Client: The site puts exposed leucines and aromatic rings right beside acidic side chains. How can a nanobody cover the greasy parts while accommodating those charges?

Consultant: That depends on where each side chain lands. What is the system?

Client: The target is a carrier domain-containing protein: MSEQDVADRMVQLLSDLLELAPEDIDPEVPLSAYGIDSVTSTWLAGELTSWCGIPLERELLLGRPSVVEAAEDVMEVVRRQPERNRV

The starting nanobody is: QVQLQESGGGLVQPGGSLRLSCSASGSGYRILRSGWYRQALGKQRELVANINVIDKTDYIDSVKGRFTISRDNAKNMVYLQMNSLKPEDTAVYFCNALALNLANFREKYDYWGQGTQVTVSS

In silico complex, binder last:
Amino acid sequence: MSEQDVADRMVQLLSDLLELAPEDIDPEVPLSAYGIDSVTSTWLAGELTSWCGIPLERELLLGRPSVVEAAEDVMEVVRRQPERNRV
Amino acid sequence: QVQLQESGGGLVQPGGSLRLSCSASGSGYRILRSGWYRQALGKQRELVANINVIDKTDYIDSVKGRFTISRDNAKNMVYLQMNSLKPEDTAVYFCNALALNLANFREKYDYWGQGTQVTVSS
Repeated sequence: MSEQDVADRMVQLLSDLLELAPEDIDPEVPLSAYGIDSVTSTWLAGELTSWCGIPLERELLLGRPSVVEAAEDVMEVVRRQPERNRV
Repeated sequence: QVQLQESGGGLVQPGGSLRLSCSASGSGYRILRSGWYRQALGKQRELVANINVIDKTDYIDSVKGRFTISRDNAKNMVYLQMNSLKPEDTAVYFCNALALNLANFREKYDYWGQGTQVTVSS
């Protein structure tokens, strides 16, 4: 699993949530520009947790990072996991 | 729930202009896309214009260059500026919003205003 894999998953989640085409989502733009608030950011973090199978903090996205920044943060958590917890 | 209220319809001569407004109120939802539809007597309701959360717009061909959709999020308002009006634009115009239910993100619903009559006649 790579940063690009995480970024691609986030774009898919945002596309479905916001009714936007994936190409209309700029991965370098902060999530706040898409109107993501605390409720939707918590939901997104939960979806990422389910997808990657590792415990991510529910508050991961409360800062409304960009997709790229969030993917880097997720991969930092992944790299610190014991081998048996990795997907 | 979302409540939509249109205003700005009326009678205008060919070549004239009107500006339609749509106010949105309610809580527990997030608007994902707003639009204007119209229904002429004896016809099906048709999309006229829509605008999404990144201000990307779409128009039917017959109104391109004459109509402009816009929104003001601070006021929860959506507008349709109609210029160079033609008799063929005569219809009831409806505001529409696609809204995400903030209590269940799998639930998205279309909400509609009551409509405002636009009549283009000499």

Numbering runs sequentially along each chain, without an antibody scheme.

Consultant: Every structure and outcome here is computed, and none is measured. Each candidate is compared with the parent, meaning the best design so far.

Client: What happens with R30Q/K108Y in the binder?

Consultant: A large predicted loss. In the parent, R30 in CDR1 hydrogen-bonds to the backbone of target G35, while K108 in CDR3 bonds to the backbone of D16 and forms a salt bridge with E19. Removing two positive charges may hurt on an acidic surface, but the candidate has no reliable pose to show how.

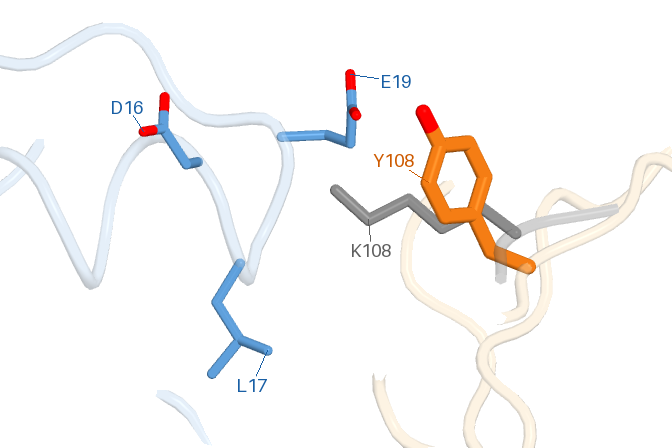
K108Y near target D16, L17 and E19, laid onto the parent's pose, with the old side chain gray, the new one orange and target residues blue. The close-ups each come from a single predicted structure, whose polar contacts are dashed; the text goes by what most predictions agree on, which may be fewer bonds.

Client: And L32V/V53L/F105Q?

Consultant: The predicted effect is strongly negative. Binder F105 lies against target L17, V39, T40 and W43. Glutamine hydrogen-bonds to T40 and still meets W43, but leaves L17 and V39, probably a poor exchange on a hydrophobic patch. Meanwhile V32 adds contact with target E19, and L53 shifts from L20 to L18, so the blame cannot be assigned.

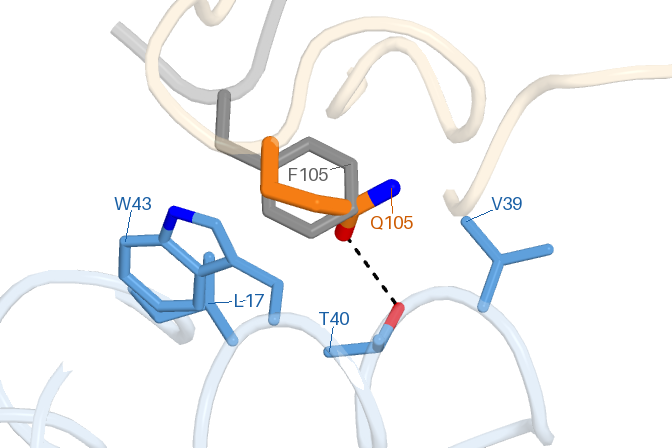
F105Q with target L17, V39, T40 and W43.

Client: How does I54K/L100K fare?

Consultant: It gives a large predicted loss, with no dependable placement of the binder. I54 in CDR2 normally rests on target L20, D24 and Y34, and L100 in CDR3 on L17. Both lysines would bring charge against nonpolar surface, where shedding water is likely to be costly.

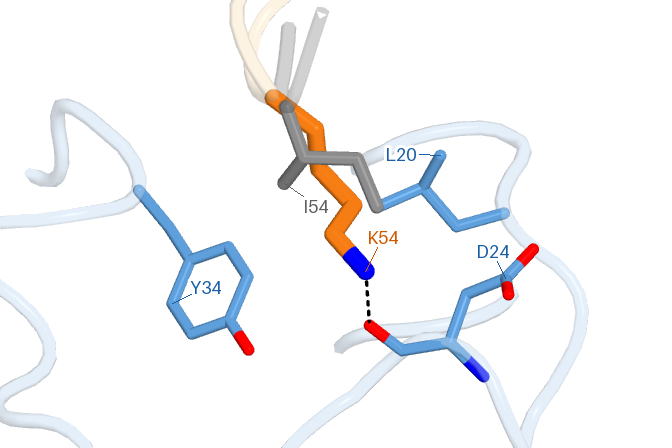
I54K with target L20, D24 and Y34.

Client: What about R30V/I54R?

Consultant: Another large predicted loss, and the pose is uncertain. Valine cannot make R30's side-chain hydrogen bond to target G35. Arginine at 54 could in principle pair with D24, but it replaces a compact hydrophobic group beside L20 and Y34. Either change could be responsible.

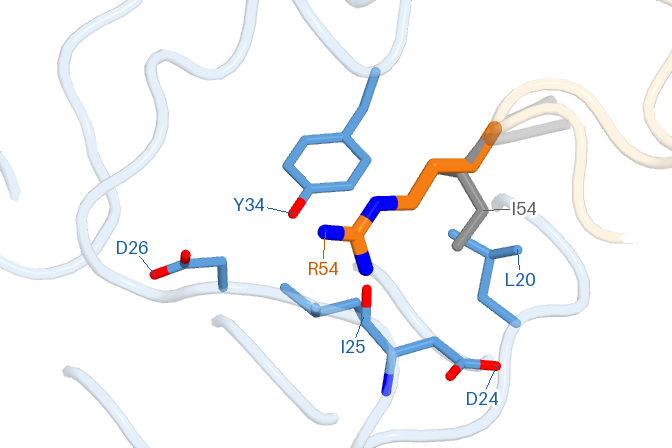
I54R laid onto the parent's pose, with target L20, D24, I25, D26 and Y34.

Client: What does L98R/R106P do in CDR3?

Consultant: It brings a predicted gain and becomes the parent. L98 only touches target E19, whereas arginine adds a salt bridge, a natural match for a carboxylate. Binder R33 also pairs with E19, while K108 gives up its own bridge and settles against L17. R106 has no stable partner, but proline meets target W43, and its ring may stiffen the loop. Either substitution or both could supply the gain.

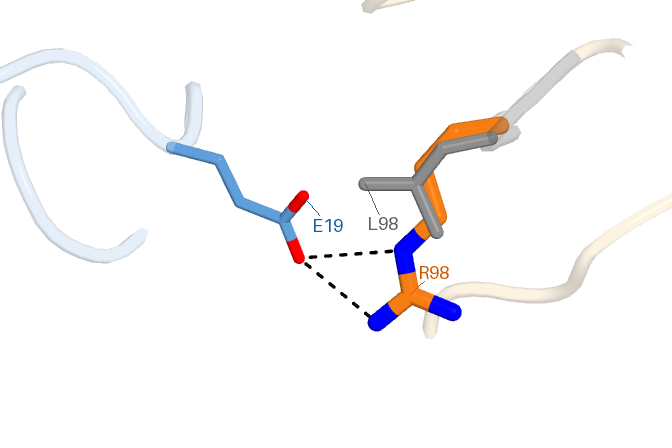
L98R with target E19.

Client: From that parent, R98K/P106R?

Consultant: Here the predicted effect is negative. Lysine retains the salt bridge to target E19, and K108 regains one, but arginine at 106 loses the contact with W43. That suggests proline matters, although lysine may also be a poorer partner for E19 than arginine.

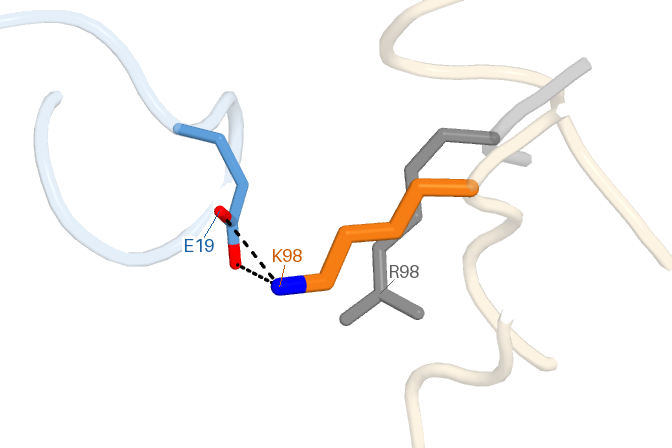
R98K with target E19.

Client: How about L32I/D55G/K108R?

Consultant: The prediction is essentially unchanged, so the parent stays. I32 keeps target L18 and adds E19. R108 preserves the hydrogen bonds to the D16 and L17 backbone and forms a bridge to E19, while binder position 55 has no lasting contact either way. The interface seems to tolerate this set without profiting from it.

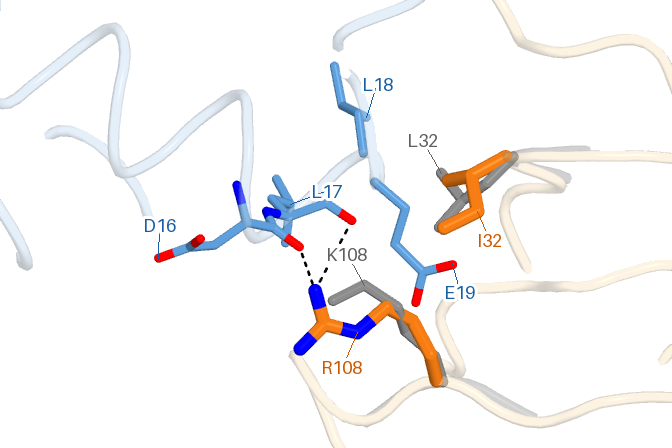
K108R and L32I with target D16, L17, L18 and E19.

Client: What comes of N52Q/R98I?

Consultant: The predicted loss is large. Q52 in CDR2 stays on target L20 and adds a hydrogen bond to the E19 backbone, but neighboring V53 loses L20. Isoleucine at 98 only grazes E19 and cannot form a salt bridge. Losing arginine's pairing is a plausible cause, even though K108 picks up a bridge.

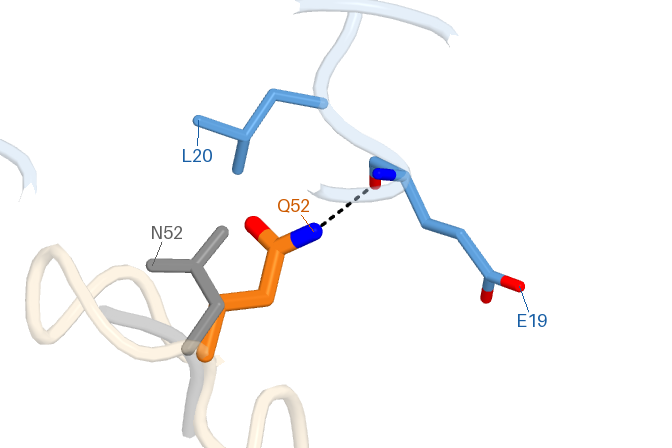
N52Q with target E19 and L20.

Client: And L32Y/N52E/V53L?

Consultant: Strongly negative in the prediction. Y32 keeps target L18 and hydrogen-bonds to E19, and E52 still touches L20. However, E52 brings negative charge to an acidic region, and L53 leaves L20 to merely brush A33, Y34 and G35. Charge repulsion or poorer packing could outweigh the new bond.

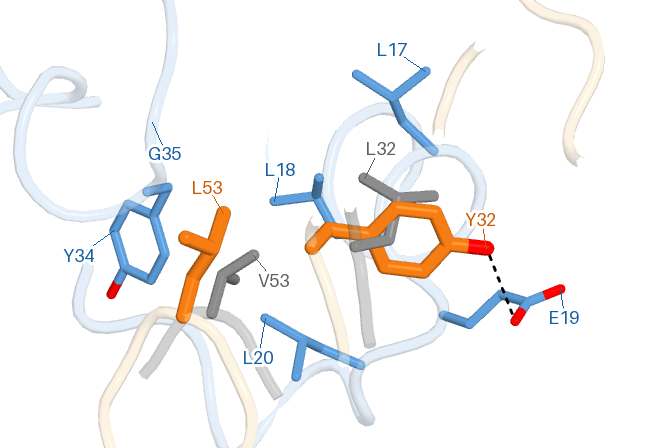
L32Y and V53L with target L17, L18, E19, L20, Y34 and G35.

Client: What is the outcome of R30W/I54F/R98F?

Consultant: A large predicted loss, without a trustworthy pose. In this model of the parent, R30 forms a salt bridge with target D37, and R98 forms one with E19. Aromatic rings can replace neither, and phenylalanine may fit poorly where I54 meets L20 and Y34.

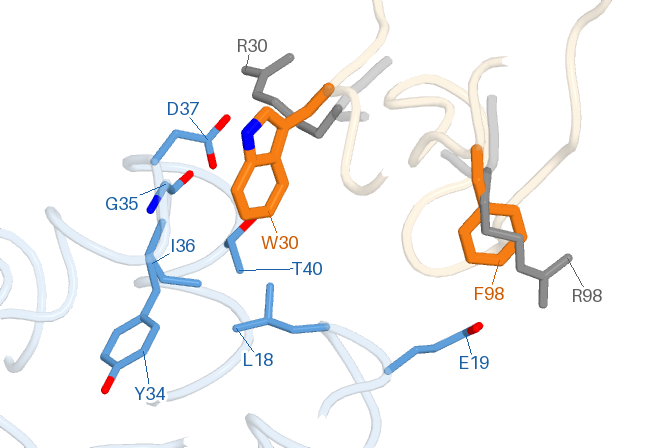
R30W and R98F with target L18, E19, Y34, G35, I36, D37 and T40.

Client: What about K108A alone?

Consultant: That is a predicted loss, attributable to this one substitution. Lysine lies along target L17 and E19 and donates hydrogen bonds to the backbone of D16 and L17. Alanine loses the bonds and hardly reaches E19. A long side chain with a positive tip appears to suit these backbone carbonyls, even without a salt bridge.

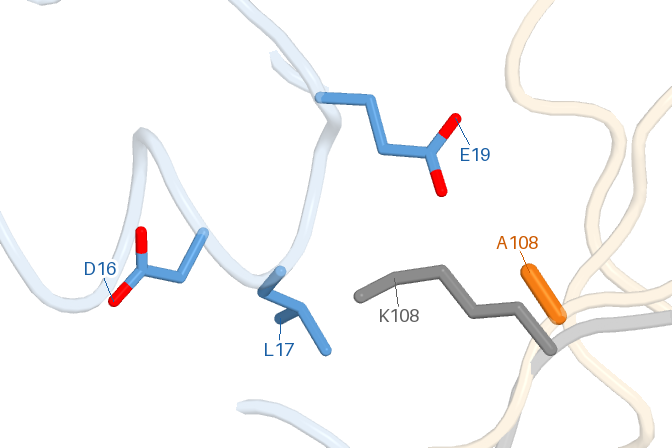
K108A with target D16, L17 and E19.

Client: How does L100A/F105P/K108R turn out?

Consultant: The predicted effect is strongly negative. A100 no longer holds target L17, and P105 abandons L17, T40 and W43. R108 keeps the bond to D16 and bridges to E19, but loses L17. Since arginine was tolerated there in an earlier candidate, the lost hydrophobic packing is the likelier cause.

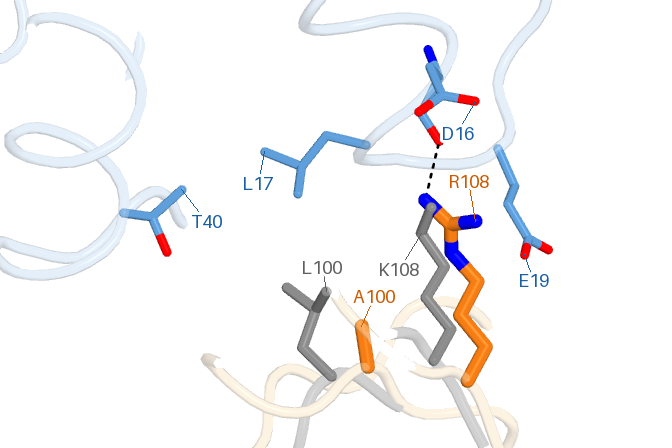
K108R and L100A with target D16, L17, E19 and T40.

Client: And F105L by itself?

Consultant: This yields a predicted gain and is carried forward. Leucine keeps target T40 and W43 and trades L17 for V39. Binder L102 also reaches V39, while N52 leaves L20. A smaller, still hydrophobic side chain may fit this helical surface better than the ring does.

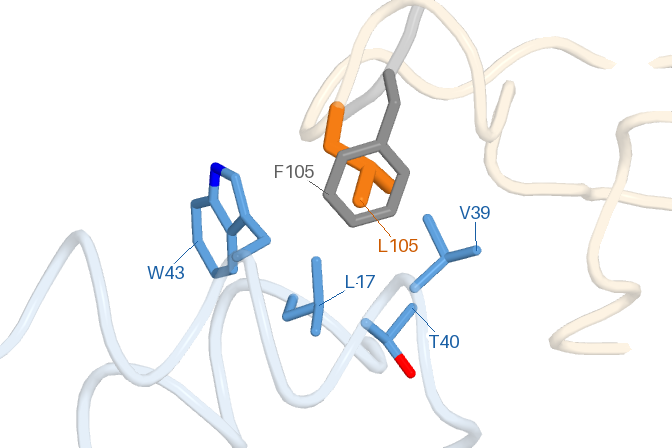
F105L with target L17, V39, T40 and W43.

Client: What does V53I/E107D do to the new parent?

Consultant: There is no appreciable predicted change, and the parent is retained. Isoleucine extends valine's contact with target L20 to L18 and Y34, but binder L102 loses V39. Position 107 has no steady partner with either acid. Broader contact does not by itself ensure a gain.

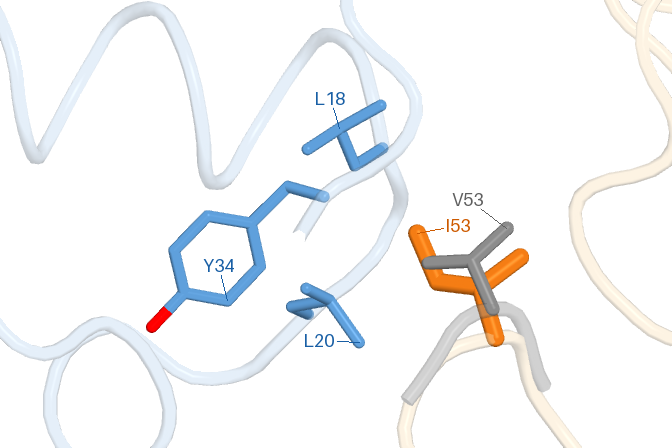
V53I with target L18, L20 and Y34.

Client: What about L32I/L100A/P106R?

Consultant: The result is a predicted loss. I32 adds target E19 to its contact with L18, but A100 lets go of L17. R106 exchanges proline's packing on W43 for a salt bridge with E47. That bridge and some added packing elsewhere apparently fail to make up for the nonpolar contacts given up.

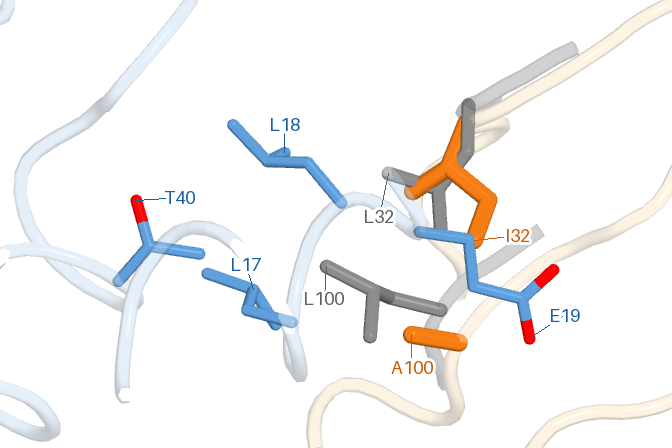
L32I and L100A with target L17, L18, E19 and T40.

Client: And R30M/V53I/N101S?

Consultant: The predicted effect is positive, and this candidate replaces the parent. In the parent modelled here, R30 hydrogen-bonds to target G35. Methionine gives up that bond but lies against both G35 and L18. I53 again spans L18, L20 and Y34, while binder position 101 stays without a steady contact. Fuller cover of L18 may explain the gain, but no substitution is isolated, and V53I brought no gain alongside E107D.

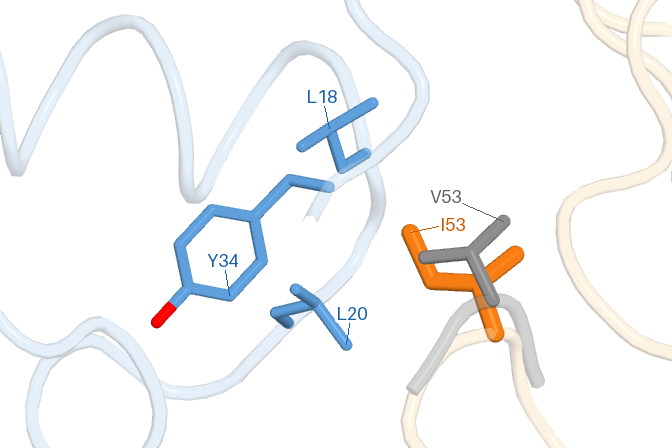
V53I with target L18, L20 and Y34.

Client: Which design is best overall?

Consultant: That last candidate, with R30M/V53I/L98R/N101S/F105L/R106P relative to the start. It has a confidently modelled interface and a large predicted gain over the starting nanobody.

Its sequence is: QVQLQESGGGLVQPGGSLRLSCSASGSGYMILRSGWYRQALGKQRELVANINIIDKTDYIDSVKGRFTISRDNAKNMVYLQMNSLKPEDTAVYFCNARALSLANLPEKYDYWGQGTQVTVSS

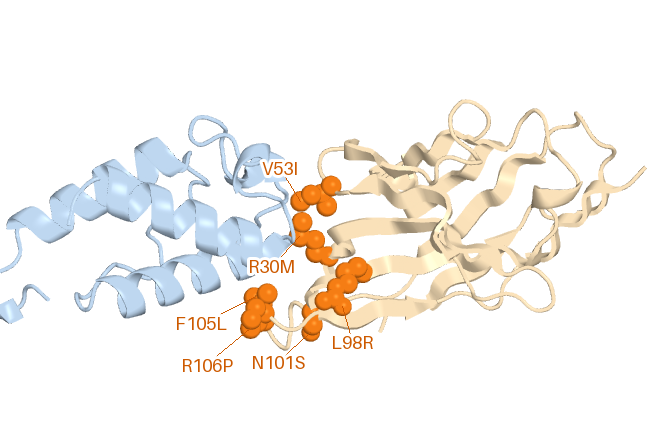
The final complex, with the target pale blue, the binder pale orange and side chains that differ from the start as orange spheres.

Client: So what does this target want from a binder?

Consultant: The predictions favor medium-sized hydrophobic side chains over the nonpolar patches. Binder M30, L32, I53 and I54 cover the region around target L18, L20 and Y34. L100 rests on L17, L105 on V39, T40 and W43, and P106 on W43.

They also favor positive charge beside those patches: binder R33 and R98 at target E19, K56 at D24, and K108 at the backbone of D16 and L17. The evidence is most direct for L105 and K108, where single substitutions isolate the effect.

Candidates fare worse with charge at binder 54 or 100, leucine at 53, glutamine or proline at 105, alanine at 100 or 108, or a return to a nonpolar residue at 98, although most of these come with other changes. Above all, the predictions argue against giving up hydrophobic packing for an extra hydrogen bond or salt bridge where the target presents L17 and W43.